User: How can a small protein grip a site where exposed aromatic rings sit among charged side chains, mostly on strands? My target is a DUF3788 family protein from Bacteria candidate phyla.

Target: MKSEDPTKLITGLINFIRFAYSPEEKTKESKEGEKTIFFRKGGKSLCYIETKNGVYTVTVVIGASLNEKVQQADISLKAKDIFKKAKQFHDGKWLFFEIKTNRDIDDVKSLLAIKRPLRKK

Starting minibinder: DKLVDALLEKLENIPENQINLVLDDYGERFPSKDPPTYRKFLKKLLTRLLKKMKSTKKNGKEAKDDGSSEERMTKIYEAILSKIKTLEYELAQ

Co-folded model of the target and the binder:
Amino acid sequence: MKSEDPTKLITGLINFIRFAYSPEEKTKESKEGEKTIFFRKGGKSLCYIETKNGVYTVTVVIGASLNEKVQQADISLKAKDIFKKAKQFHDGKWLFFEIKTNRDIDDVKSLLAIKRPLRKK
Amino acid sequence: DKLVDALLEKLENIPENQINLVLDDYGERFPSKDPPTYRKFLKKLLTRLLKKMKSTKKNGKEAKDDGSSEERMTKIYEAILSKIKTLEYELAQ
């Protein structure tokens, strides 16, 4: 079973974000073929997805007002470590996740739900 | 100004492989989405970075950082300059 193909994982995440949040999207591509998708809702970031040499990285920016919710969230020890080590900037902590497993996707989805609780419409 | 200083602090403190992402995020969020105005902002950022590099050099080589800080600032400089050149090319089209 190849359930943890990073390309399939990231495609599923993109489809989920589009379905669940109907976000604003902007795509940037470099001369070297690196792609970045900027997902935003209401002018505020949801996450950014980069493709670099077959490696997928998701960036989630967590505002300081959400720090307690993230500390209490049911996310992996890896994700909690990333959060703990991230520097607090005025716009939040910038969390960078390399996507390798389904757990990485689950962690990202949990963080998105903290930033924007799921609501239809 | 405050926006320039805040961005430099972030660039100095995130992973080096994420410098371009941070610059691109600021570009996508920049008010007016006016490339000439964003280009001017990037030039201010570059000027402030050069002042910091000069100040670091004046404090000497006794820093515990074996030139890692200078290498990082060079990478930030090259990333900013690359964005400026890309904007200038696009504006010429």
């Amino acid at each position: 079973m190849k359930s943890e193909d990073p390309t399939k994982l990231i495609t599923g995440l993109i489809n989920f974000i589009r379905f669940a949040y109907s976000p604003e999207e902007k795509t940037k591509e470099s001369k070297e073929g690196e792609k970045t998708i900027f997902f935003r809702k209401g002018g505020k970031s949801l996450c950014y997805i980069e493709t670099k040499n077959g490696v997928y990285t998701v960036t989630v920016v967590i505002g300081a007002s959400l720090n307690e919710k993230v500390q209490q969230a049911d996310i992996s020890l890896k994700a909690k470590d990333i959060f703990k080590k991230a520097k607090q900037f005025h716009d939040g902590k910038w969390l960078f996740f390399e996507i390798k497993t389904n757990r990485d996707i689950d962690d990202v989805k949990s963080l998105l739900a903290i930033k924007r609780p799921l609501r239809k419409k | 100004d405050k926006l320039v200083d805040a961005l430099l602090e972030k660039l100095e403190n995130i992973p080096e492989n994420q410098i371009n992402l941070v610059l691109d995020d600021y570009g996508e969020r920049f008010p007016s989405k006016d490339p000439p105005t964003y280009r001017k902002f990037l030039k201010k950022l570059l000027t402030r970075l050069l002042k910091k590099m000069k100040s670091t050099k004046k404090n000497g080589k006794e820093a515990k950082d074996d030139g890692s800080s200078e290498e990082r600032m060079t990478k930030i400089y090259e990333a900013i300059l690359s964005k400026i050149k890309t904007l200038e090319y696009e504006l010429a089209q």

Expert: It has to cover the rings while giving nearby charges a partner or access to water. The starting binder uses its first two helices and the loop between them. Every structure and binding effect here comes from a model's prediction, not from measurement.

User: What does K10L+R29E do? Binder K10 lies against target F89 and W94 and forms a salt bridge with D91, while binder R29 sits against the similarly charged target R40.

Expert: The pair is computed to be strongly unfavorable. No reliable binding pose emerges. Leucine cannot pair with D91, which may outweigh any relief of repulsion near R40, but the two effects cannot be separated.

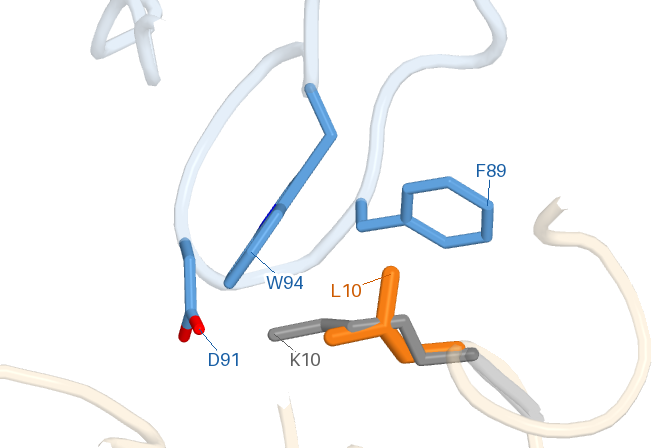
K10L is shown near target F89, D91 and W94, with the old side chain gray, the new one orange and target residues blue. Throughout, dashed lines are the polar contacts of just the one model drawn; the discussion ignores those that don't recur across predictions.

User: And E9D+N13Y? Binder E9 grazes target F89, and binder N13 touches F89 and hydrogen-bonds to K87.

Expert: This variant is computed to be unfavorable. D9 gains a salt bridge with K87, and Y13 touches K87 and F89 without the hydrogen bond. Binder R29 also leaves R40. These losses may outweigh the new charge pair.

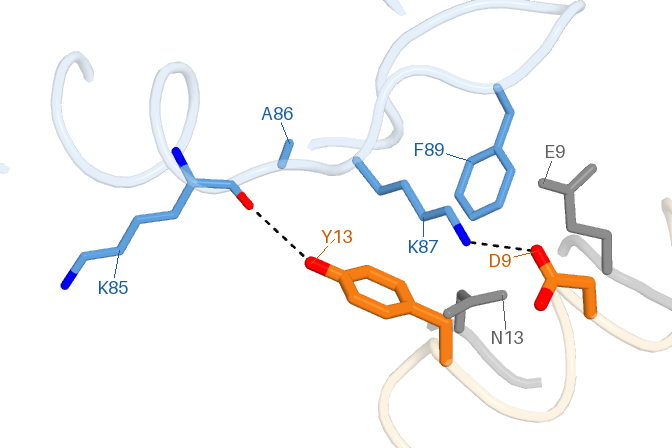
N13Y+E9D is shown near target K87 and F89.

User: What about K10Y+P15I? Binder K10 meets target F89, W94 and D91, and the binder's loop residue P15 rests on F96.

Expert: Together they are computed to be very unfavorable. The model cannot place the binder with confidence. Losing either lysine's charge or proline's restraint on the loop could explain it.

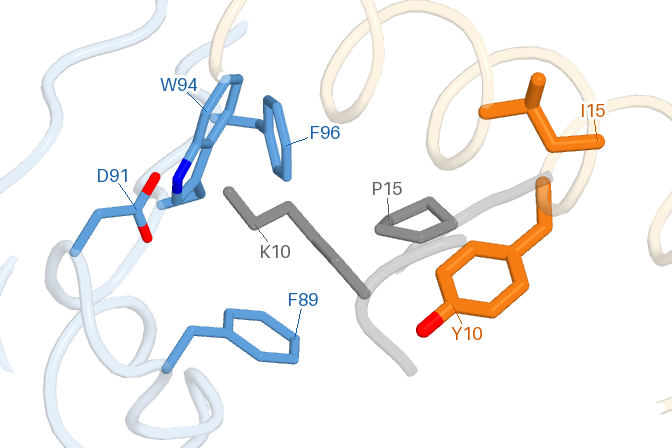
K10Y+P15I is overlaid on the earlier pose near target F89, D91, W94 and F96.

User: How does K10E+P15V fare, replacing those same residues?

Expert: It is computed to be highly unfavorable. The pose is again uncertain. Glutamate would plausibly repel target D91, though the proline is also gone.

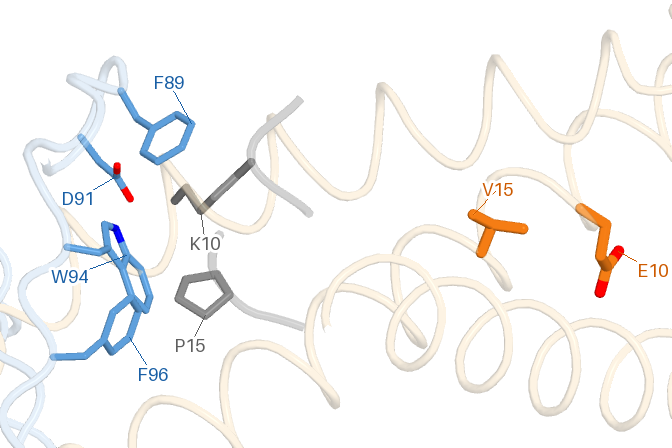
K10E+P15V is overlaid on the earlier pose near target F89, D91, W94 and F96.

User: What of G27K+K83R? Neither binder residue keeps a steady contact with the target.

Expert: The combination is computed to be favorable and becomes the baseline. K27 still has no steady partner, R83 approaches the positive target K28, and binder I14 gains contact with F96. These contacts do not readily explain the gain. Replacing glycine may stabilize the second helix.

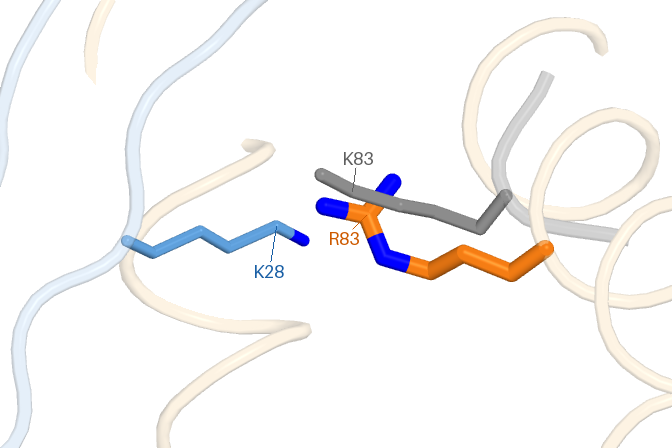
K83R is shown near target K28.

User: And E28L+R29K? In this baseline, binder E28 forms a salt bridge with target K26, and binder R29 forms one with D91.

Expert: These mutations are computed to be favorable, so both carry forward. K29 keeps the D91 bridge, while L28 lies against target K26, F38 and R40. Leucine may suit a patch built from an aromatic ring and the carbon stems of basic residues, although its contribution is not isolated.

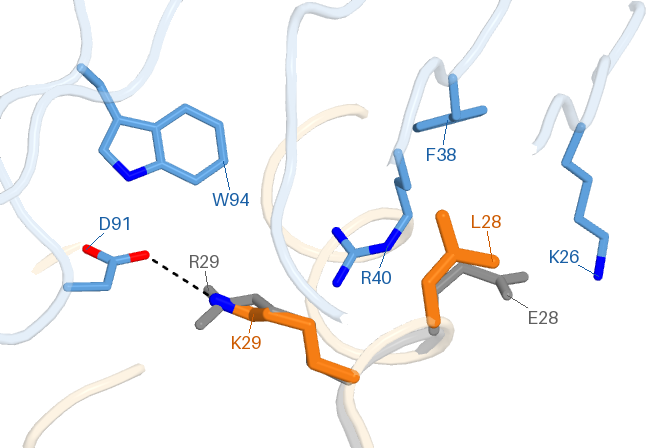
E28L+R29K is shown near target K26, F38, R40 and D91.

User: What happens with E9D+K10R? Binder E9 brushes target K87 and F89, and K10 still meets F89, W94 and D91.

Expert: The result is computed to be sharply unfavorable. No dependable pose is found. E9D allowed a pose earlier, so suspicion falls on arginine: positive charge alone may not suffice without lysine's shape.

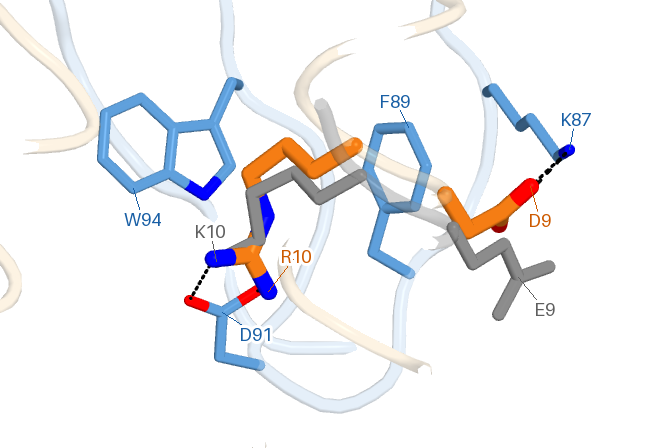
K10R+E9D is shown near target K87, F89, D91 and W94.

User: How about V22L+L28A? Binder V22 touches target W94, and binder L28 covers K26, F38 and R40.

Expert: That pairing is computed to be very unfavorable. The binder's placement becomes unreliable. A larger residue could crowd W94, while alanine would leave much of the F38 patch uncovered.

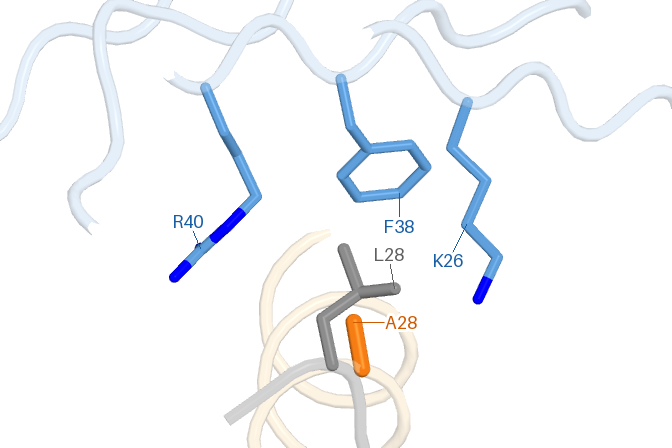
L28A is shown near target K26, F38 and R40.

User: And E9K+K29N? Binder E9 only skims target K87 and F89, while binder K29 pairs with D91.

Expert: The effect is computed to be roughly neutral, and the baseline stays. K9 grazes F89, and N29 hydrogen-bonds to R40 instead of pairing with D91. One polar contact may compensate for the other, and position 9 seems peripheral.

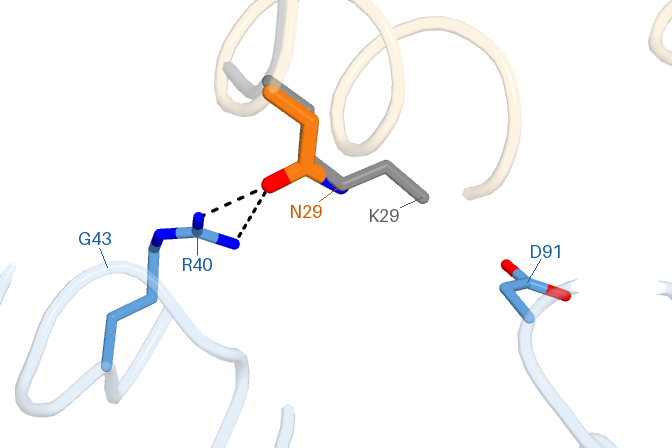
K29N is shown near target R40 and D91.

User: What does Q18K+K29H do? Binder Q18 hydrogen-bonds to target E50 and touches F96, and K29 has its bridge to D91.

Expert: This variant is computed to be favorable and takes over as the baseline. K18 forms a salt bridge with E50 while still touching F96, and H29 leans on R40 and hydrogen-bonds to it. Binder D25 loses its bridge to R40, and L28 leaves K26. Lysine plausibly serves both acid and ring, though histidine may share the credit.

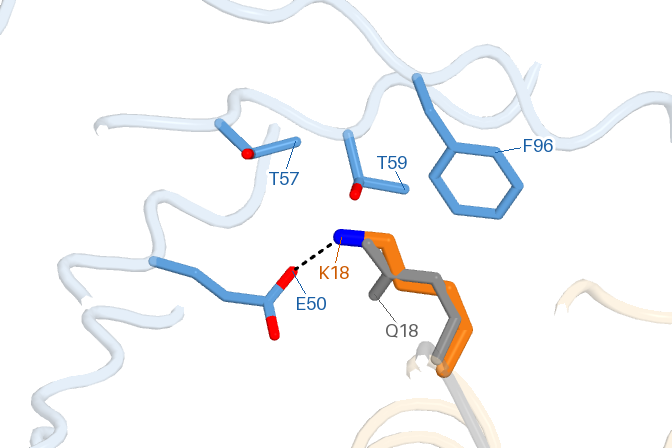
Q18K is shown near target E50 and F96.

User: What about E9D+N13H? Binder E9 brushes target F89, and N13 now rests against K87 and F89.

Expert: The pair is computed to be strongly unfavorable. The model settles on no convincing pose. As with tyrosine, a ring at position 13 may fit poorly, but both of those variants also carry E9D.

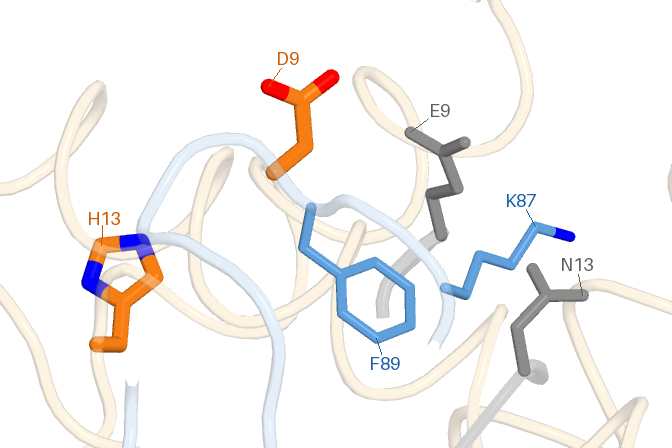
N13H+E9D is overlaid on the earlier pose near target K87 and F89.

User: And K18Q+L28I? Binder K18 engages target E50 and F96, while binder L28 touches F38 and R40.

Expert: These are computed to be highly unfavorable together. Q18 keeps F96 but has only a hydrogen bond to E50, and I28 holds F38 while trading R40 for K26. The lost salt bridge may matter, as may isoleucine's branching, which suits helices less well.

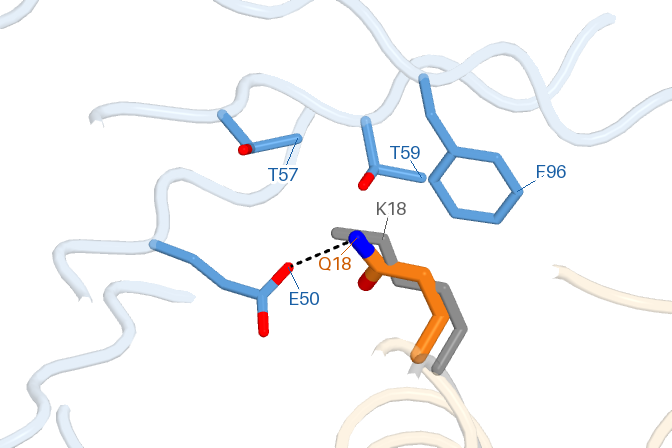
K18Q is shown near target E50 and F96.

User: How does I14L+D25W fare? Binder I14 touches target F89, W94 and F96. Binder D25 hydrogen-bonds to Y48, lies against Y48 and W94, and sits near the negative D91.

Expert: It is computed to be very unfavorable. Both replacements keep those aromatic contacts, including the hydrogen bond, and the repulsion with D91 disappears. Binder E9 gains contact with F89 and L28 with K26, but L21 loses W94. The contacts explain little, though tryptophan's bulk may displace L21.

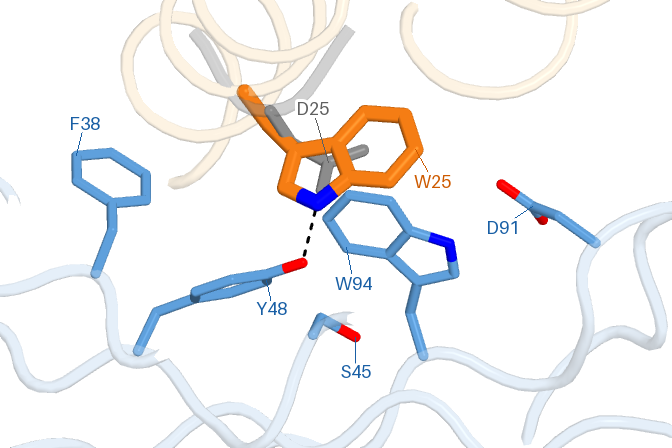
D25W is shown near target Y48, D91 and W94.

User: What of N13H+K18F? Binder N13 touches target K87 and F89, and K18 meets E50 and F96.

Expert: This combination is computed to be severely unfavorable. No trustworthy pose remains. Phenylalanine cannot pair with E50, but N13H has already appeared in a variant with an uncertain pose, so either could be responsible.

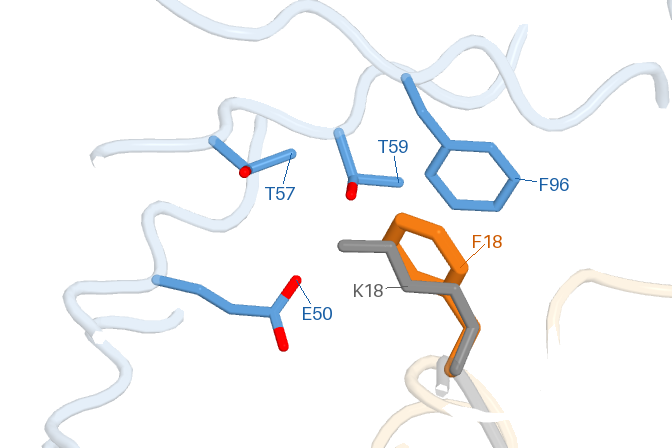
K18F is overlaid on the earlier pose near target E50 and F96.

User: And L21M+H29Y? Binder L21 nestles among target F38, Y48, E50, T59 and W94, while H29 touches and hydrogen-bonds to R40.

Expert: The outcome is computed to be strongly unfavorable. M21 keeps those neighbors and adds T36, but Y29 only grazes R40. Binder D24 loses close contact with target K28, while D25 reaches F38 and moves away from D91. The missing R40 hydrogen bond or methionine's flexibility could outweigh the added reach.

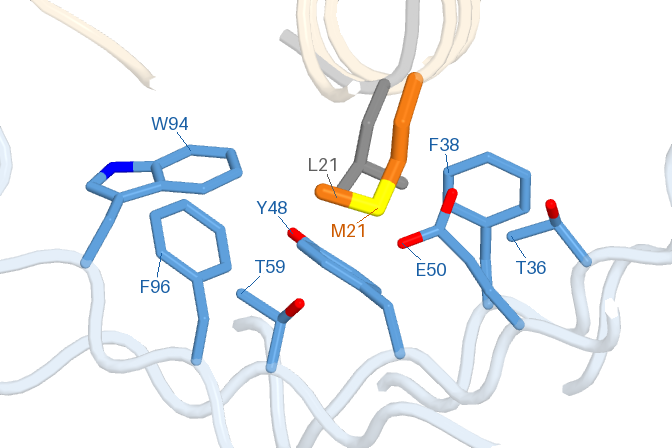
L21M is shown near target T36, F38, Y48, E50, T59 and W94.

User: What happens with N13I+K18Y? Binder N13 lies against target K87 and F89, and K18 against F96 while pairing with E50.

Expert: The variant is computed to be sharply unfavorable. Its pose is unresolved. Tyrosine gives up the charge pair, and isoleucine may fit poorly where the first helix ends. Neither effect is isolated.

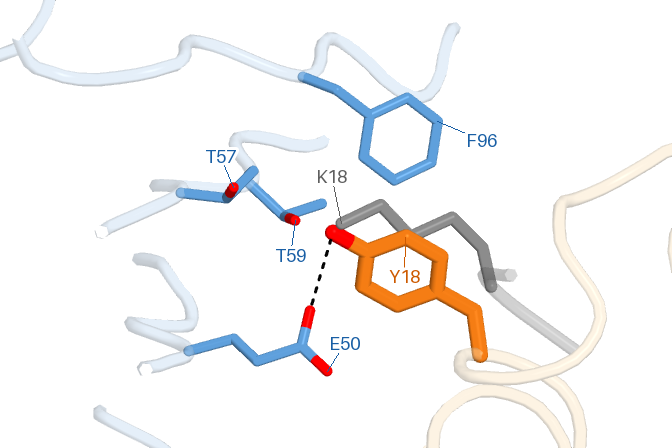
K18Y is overlaid on the earlier pose near target E50 and F96.

User: Which design is best overall?

Expert: The one carrying Q18K+G27K+E28L+R29H+K83R relative to the start. Its predicted binding is far better, and its interface is modelled with confidence.

Best design: DKLVDALLEKLENIPENKINLVLDDYKLHFPSKDPPTYRKFLKKLLTRLLKKMKSTKKNGKEAKDDGSSEERMTKIYEAILSRIKTLEYELAQ

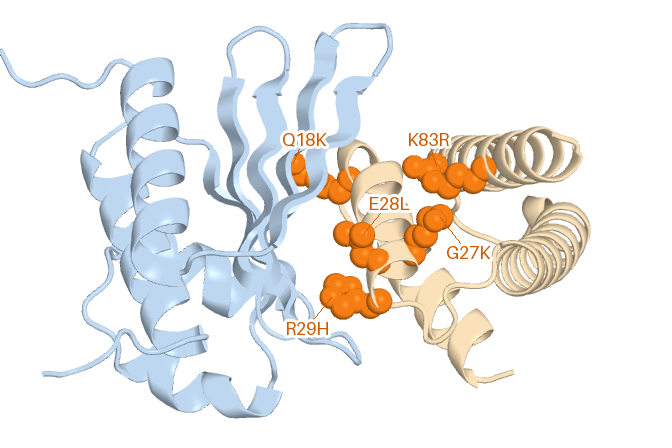
The whole final complex is shown with the target pale blue, the binder pale orange and side chains that differ from the start as orange spheres.

User: So what does this target want from a binder?

Expert: The predictions favor nonpolar cover for its rings, with polar partners alongside. Binder I14, P15, L21 and V22 cover target F38, Y48, F89, W94 and F96, and L28 extends that cover across F38 and R40. Lysines at binder positions 10 and 18 each lie against a ring while reaching an acid, D91 and E50 respectively.

They also favor compact polar residues: binder N13 beside target K87, D24 paired with K28, D25 hydrogen-bonded to Y48, and H29 at R40. Binder K27 and R83 accompany a gain without a clear explanation in the contacts.

Because the mutations come in pairs, the cautions are tentative. The predictions argue against replacing binder K10, even with arginine, or N13, and against large aromatics at 18, 25 or 29. Even similar nonpolar residues at 14, 21, 22 and 28 appear only in unfavorable variants, suggesting that shape matters as much as hydrophobicity.